# Modeling changes to a minibinder against a Daphnia AP-4 sigma subunit

The target is the AP-4 complex subunit sigma-1/sw-like protein from Daphnia.

Target sequence: MFRFCAISNLNGEVKFSHYFESVLCAVTNLEREVVQECLNTGDKQGVIKRSDCLAVFKREGILCVVIGAVPSANVNIASDLLHCFAFILTNHLKNKTEMQTVHNKEVIHNILTQMVRGSVLETRISHIPALHDFQMQGGSEY

Starting binder: SEPEEIRKMATVPPNFFRARLLNQELLERGVSPAEARRIFLERIAELEKLLKGSPKAEKKVKAFINERKAVAEKQNAEQEARRAANQ

This is the structural model for those sequences.
Amino acid sequence: MFRFCAISNLNGEVKFSHYFESVLCAVTNLEREVVQECLNTGDKQGVIKRSDCLAVFKREGILCVVIGAVPSANVNIASDLLHCFAFILTNHLKNKTEMQTVHNKEVIHNILTQMVRGSVLETRISHIPALHDFQMQGGSEY
Amino acid sequence: SEPEEIRKMATVPPNFFRARLLNQELLERGVSPAEARRIFLERIAELEKLLKGSPKAEKKVKAFINERKAVAEKQNAEQEARRAANQ
């Protein structure tokens, strides 16, 4: 069961949070603590095992992408989510991600919602809405 | 065109992940590894058809698919070995 996706800068400041369930994440500190632990490893990617969380992370340029799940989650599936999501970010938000993440929150939420939605037995190919609506030339650049 | 290439590059990785979820669910439900693999590869082939006509997206996304497919096969083999040893 996935709990959150966080995107931070390399100073540990969370710039984007997505919660996969209607769960009161009463402790925003969990997300921040997990991000800090990921960055403290010094690794480009890895796994953090805690009593309250299983997290997988990958550094993409100047951002750190973290997927947080329940402690009993399948680490391989969490890693698959991480890598698929990171590929999208790298190829659509390349070299603009530090501020583009902040300005594209709705699209990023939609991507993650579509990836982790509902029944897996309905695996019809779906189009991710609105990536083409990323303004490659527009908006606040940073 | 670049908008179509962007669309294809954004569509395939999420649907690859969905195919990976289905693959894991079938294995957990006791579908044979061979049948689960056949279904997985069939889904991947459907995704590869979306890349036709977009050479730049096809090359880059196909490399991603091949890498993640190999990782998934290795993970499935390791999971099966652990399951057999645990019983």

All structures here are computed, and every effect on binding is a prediction drawn from them rather than a measurement.

## 1. M9I

Met9, in the binder's first helix, rests against target Asn91. With isoleucine there, predicted affinity increases, and this becomes the working design.

Ile9 touches the same asparagine, so the contacts don't explain the gain. One possibility is that a shorter, branched side chain gives up less freedom on binding than flexible methionine.

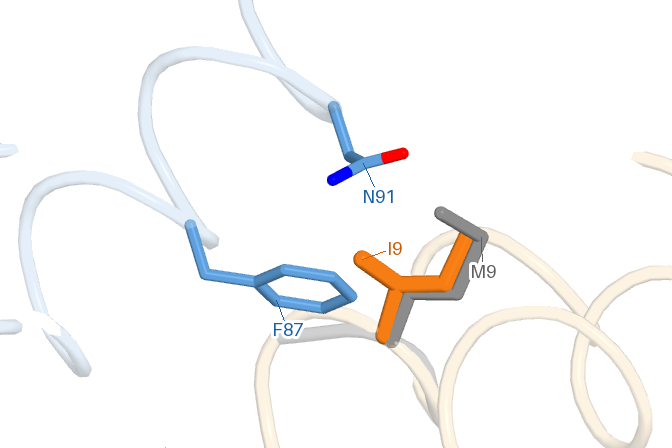
M9I beside target Phe87 and Asn91, with the old side chain gray, the new one orange and target residues blue. Dashes in these pictures mark polar contacts in a single prediction; a bond that most other predictions lack is treated as absent in the text.

## 2. A19L, R68T, Q75Y

Binder Ala19, in the first helix, has no steady target contact. In the third helix, Arg68 forms a salt bridge with target Asp80 and leans on His83, while Gln75 meets target Asn76. The result is a large predicted loss.

None of the new residues holds a contact, and the binder shifts, pulling Phe17 and Arg20 off target Ile77 and Pro13 off target Cys84. Threonine is too short and uncharged to replace the salt bridge, a plausible cause, though the other changes may contribute.

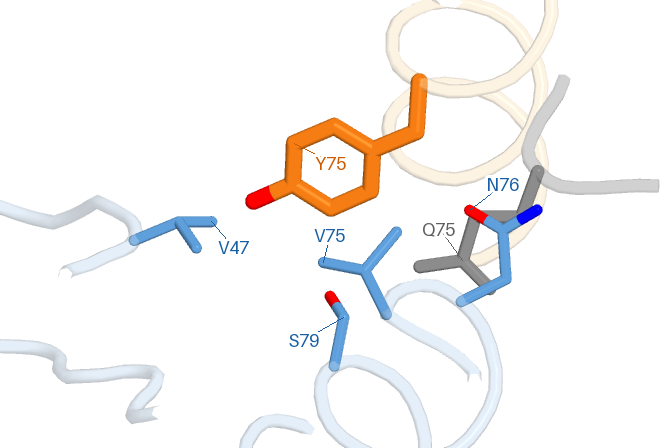
Q75Y near target Asn76 and Ser79, with the old binder overlaid on the new pose.

## 3. I9S, R18D, R68F

Binder Ile9 touches target Asn91, and Arg68 pairs with target Asp80. Arg18, in the first helix, hydrogen-bonds to the backbone of target Met115 and Arg117 and lies against Met115 and Thr123. This design comes out far behind in the prediction.

No reliable binding position emerges. It gives up a hydrophobic side chain, a hydrogen-bond donor and a salt bridge together, so the blame can't be assigned.

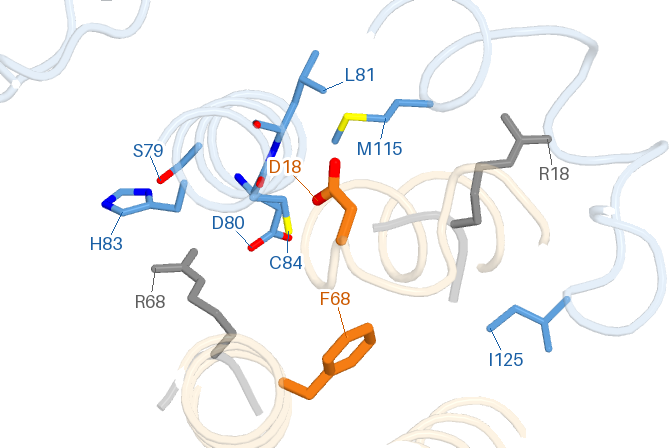
R18D and R68F overlaid on the earlier pose, with target Asp80, His83 and Met115.

## 4. N15R, R43K, Q75K

Binder Asn15 sits against target Ile128, Arg43 in the second helix grazes target Ile125, and Gln75 touches target Asn76. The design is expected to be a much weaker binder.

The model can't place it with confidence. A bulky arginine might crowd the target loop around Ile128, but these modest contacts don't account for so large a drop.

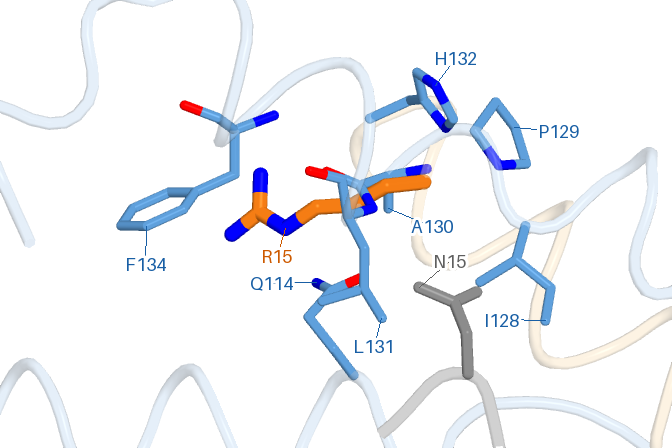
N15R overlaid on the earlier pose, near target Gln114, Ile128 and Pro129.

## 5. P13D, F64L, R68Q

Binder Pro13 nestles against Cys84, Phe87 and Ile88 on a target helix. From the binder's third helix, Phe64 covers target His83, Cys84 and Phe87, and Arg68 reaches Asp80. Predicted affinity decreases sharply.

No dependable complex forms in the model. Putting a carboxylate against a greasy patch, shrinking an aromatic side chain and removing a salt bridge could each be costly.

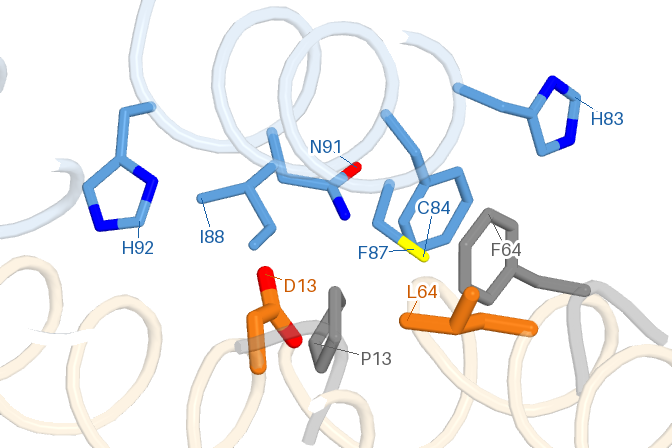
P13D and F64L with target His83, Cys84, Phe87 and Ile88.

## 6. Q24N

Gln24, in the binder's first helix, touches target Ile77. Shortening it leaves the prediction about level, so the working design still carries only M9I.

Asn24 keeps that contact and adds a hydrogen bond to target Asn74, while binder Glu25 loses target Val120. These may offset each other, and an exposed hydrogen bond often adds little because water serves equally well.

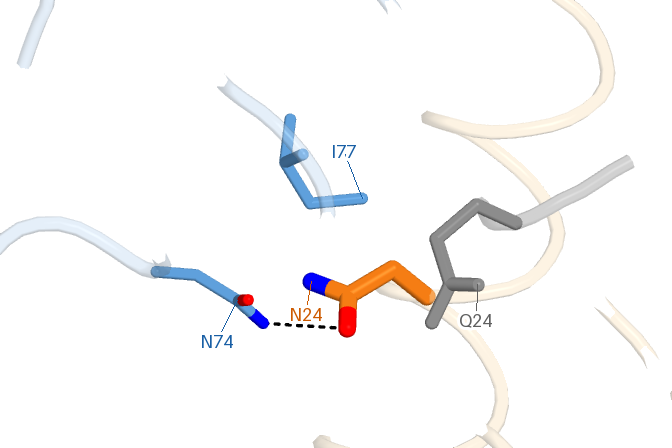
Q24N beside target Asn74 and Ile77.

## 7. P13R

This time binder Pro13, which contacts target Cys84, Phe87 and Ile88, changes alone. The predicted loss is large.

The model finds no convincing way to dock it. A long, charged side chain probably can't fit this hydrophobic spot. Aspartate in design 5 may have suffered from its charge too.

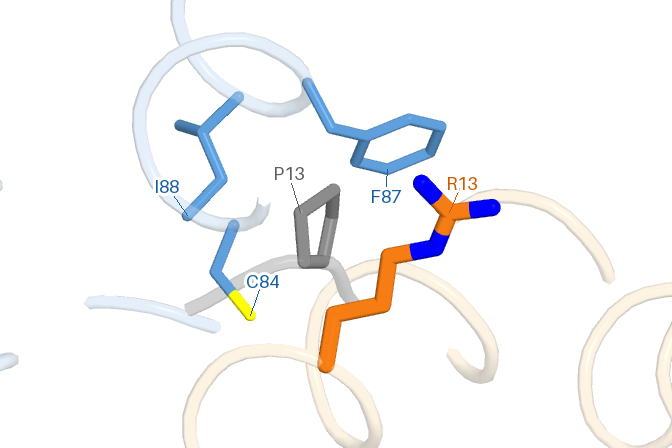
P13R with target Cys84, Phe87 and Ile88.

## 8. F64H

Binder Phe64 lies across target His83, Cys84 and Phe87. With histidine in its place, the design is expected to bind far more weakly.

Its position on the target becomes uncertain. Histidine is aromatic but smaller and more polar, so the site likely needs a broad nonpolar face. That would also fit the loss in the design carrying F64L.

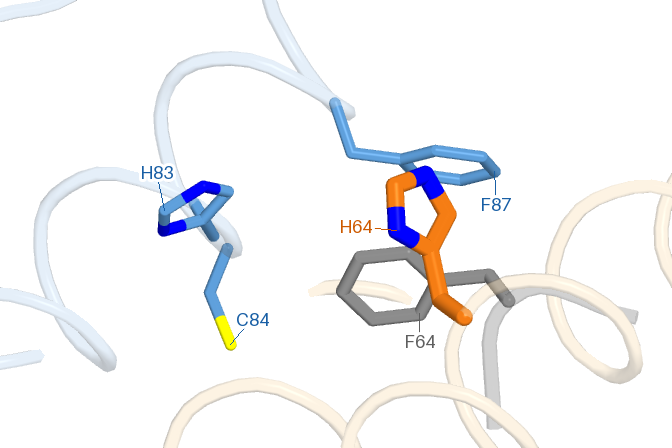
F64H overlaid on the earlier pose, with target His83, Cys84 and Phe87.

## 9. F16Y, F17K, L22F

Binder Phe17 fills a pocket lined by target Phe2, Ile77, Asp80, Leu81, Cys84 and Met115. In the same binder helix, Phe16 only brushes target Cys84, and Leu22 skims target Val120 and Thr123. The prediction puts this design far behind.

It yields no trustworthy pose. Burying lysine in a mostly hydrophobic pocket is the likeliest problem, although that change isn't tested alone.

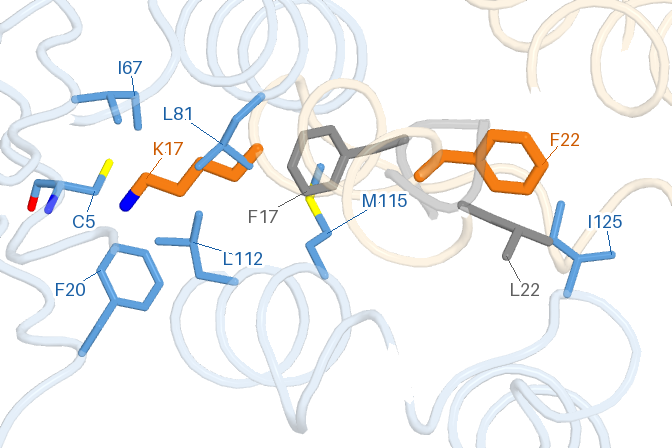
F17K and L22F overlaid on the earlier pose, with target Leu81, Met115 and Ile125.

## 10. I9V, P14G, N15K

Binder Ile9 meets target Asn91, Pro14 rests on target Ile88 and Met115, and Asn15 touches target Ile128. Predicted affinity is essentially unchanged, and the changes aren't kept.

Val9 now contacts target His92, Gly14 and Lys15 only graze the old partners, and binder Leu22 settles onto target Val120. Pro14 appears dispensable. Lysine is also tolerated at 15 here, so positive charge at that position is unlikely to explain design 4 by itself.

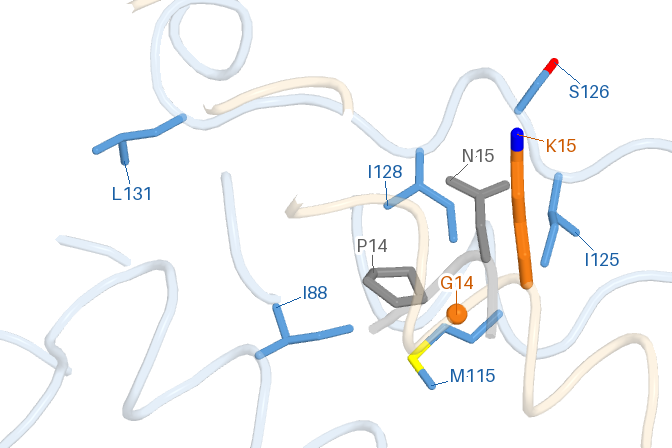
P14G and N15K near target Ile88, Met115 and Ile128.

## 11. R18F

Binder Arg18 donates hydrogen bonds to the target backbone at Met115 and Arg117 and also touches Thr123. Phenylalanine brings no clear predicted gain or loss and isn't adopted.

The pose shifts, and Phe18 lies against target Met115, Pro129, His132 and Phe134, with several contacts gained and lost elsewhere along the helix. New hydrophobic packing seems to make up for the missing hydrogen bonds.

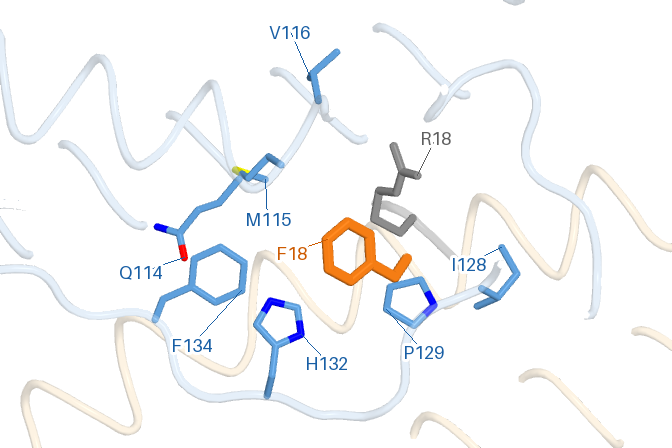
R18F with target Met115, Pro129, His132 and Phe134.

## 12. R18L, E25Q, E46K

Binder Arg18 again starts from its backbone hydrogen bonds. Glu25 touches target Val120, and Glu46 in the second helix just reaches target Ile125. Together the changes give a predicted loss.

In a shifted pose, Leu18 contacts only target Gly118, Gln25 grazes target Ser119, and Lys46 has no steady partner. Binder Arg20 and Leu21 also leave target Ile77 and Val120, respectively. Leucine may give up the hydrogen bonds without phenylalanine's compensating packing, but the two charge changes could matter as well.

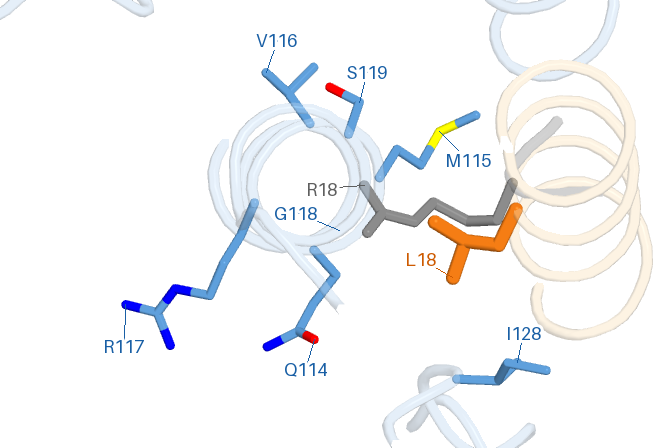
R18L near target Met115, Arg117 and Gly118.

## 13. A19E

Binder Ala19 makes no lasting contact with the target. With glutamate here, predicted affinity decreases steeply.

The model no longer settles on a binding position, and the contacts don't say why. Leucine here was also part of a large loss, so perhaps a bigger side chain disturbs the binder's own packing.

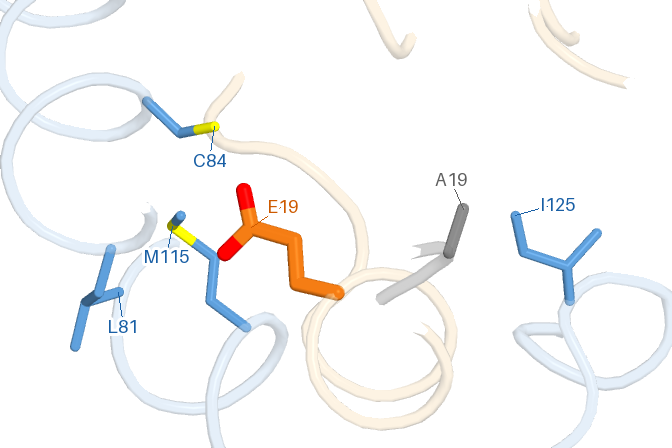
A19E overlaid on the earlier pose, with target Leu81, Cys84, Met115 and Ile125.

## 14. P13T, P14I, R18K

Binder Pro13 contacts target Cys84, Phe87 and Ile88, Pro14 contacts target Ile88 and Met115, and Arg18 bonds to the target backbone. This design comes out ahead in the prediction and becomes the working design, with M9I retained.

Thr13 keeps proline's partners, Ile14 extends its reach to target Gln114 and Ile128, and Lys18 hydrogen-bonds to the backbone of target Gln114. Binder Phe16 and Leu21 pick up target Cys84 and Ile77, while Phe17 loses target Phe2 and Arg20 loses Ile77. Fuller packing at 14 is a plausible reason, but no change is isolated. Position 13 evidently accepts a compact, uncharged residue other than proline.

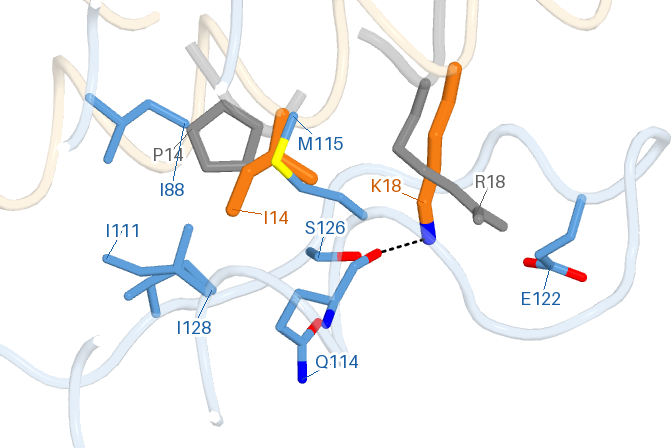
P14I and R18K with target Ile88, Gln114, Met115 and Ile128.

## 15. R7K, F17A, V61L

Binder Arg7, in the first helix, lightly touches target Ile128 and Ala130. Phe17 occupies its pocket, and Val61 in the third helix meets target Phe87. The design is expected to be a weaker binder.

Leu61 keeps Phe87 and Lys7 grazes target Ser140, but Ala17 reaches only target Cys84 and Met115. The pose moves, and binder Lys18 loses its hydrogen bond. An underfilled pocket is the most likely cause.

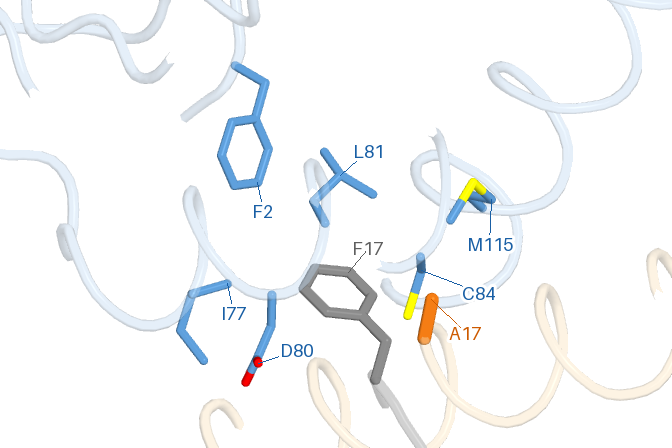
F17A with target Ile77, Asp80, Leu81, Cys84 and Met115.

## 16. I39V

Ile39, in the binder's second helix, has no steady target partner. The prediction hardly moves, and the working design stays as it is.

Val39 makes no steady contact either, though binder Leu21 gains target Leu121. Removing a methyl group away from the interface probably matters little.

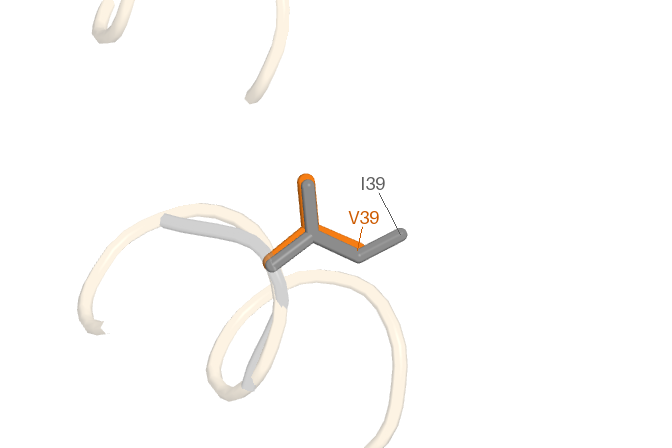
I39V, with the old binder overlaid on the new pose and no target residue close enough to draw.

## 17. R7E, F17L, R29Y

Binder Arg7 grazes target Ile128 and Ala130, Phe17 sits in its pocket, and Arg29 in the first helix lies against target Leu121. Predicted affinity decreases.

Glu7 and Tyr29 hold no contacts. Leu17 keeps most of the pocket but misses target Ile77, and Lys18 again loses its hydrogen bond as the binder shifts. Leucine may be too small, although the lost arginine contacts could contribute.

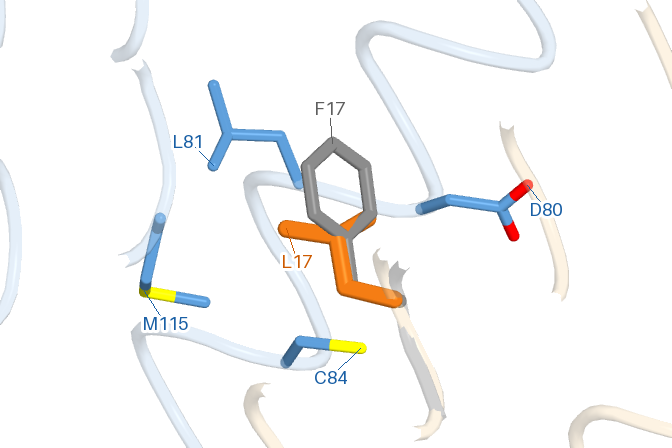
F17L with target Asp80, Leu81, Cys84 and Met115, with the old binder overlaid on the new pose.

## What the predictions favor

The best design overall is design 14, carrying M9I, P13T, P14I and R18K. It has a confidently modeled interface and is predicted to bind more tightly than the start.

Final binder: SEPEEIRKIATVTINFFKARLLNQELLERGVSPAEARRIFLERIAELEKLLKGSPKAEKKVKAFINERKAVAEKQNAEQEARRAANQ

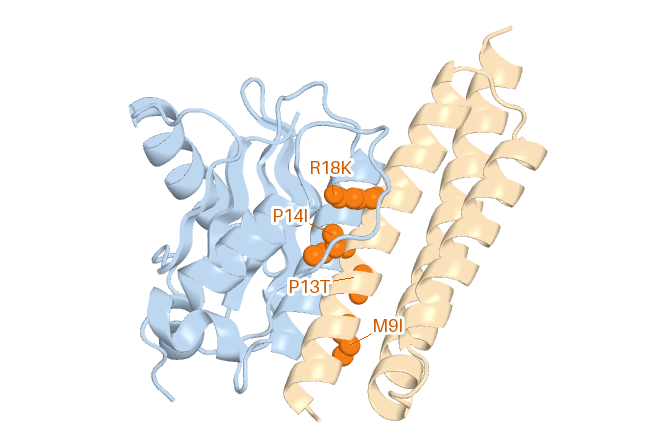
The final complex, with the target pale blue, the binder pale orange and side chains that differ from the start as orange spheres.

The predictions favor nonpolar packing on the target surface formed by Ile77, Leu81, Cys84, Phe87, Ile88 and Met115. On the binder, that means phenylalanine at 64, a compact uncharged residue at 13 and isoleucine at 9, probably with isoleucine at 14. Phenylalanine also looks best at 17, though its replacements always came with other changes.

Around this core, target Asp80 pairs with binder Arg20 and Arg68, and every design lacking Arg68 shows a large predicted loss, again alongside other changes. Binder position 18 is more flexible: arginine or lysine can bond to the target backbone, or phenylalanine can pack nearby. Conservative changes at 24 and 39 make little difference.

The models argue against charged residues at binder positions 13 and 17, smaller or more polar ones at 17 and 64, and enlarging Ala19, even though it makes no steady contact with the target.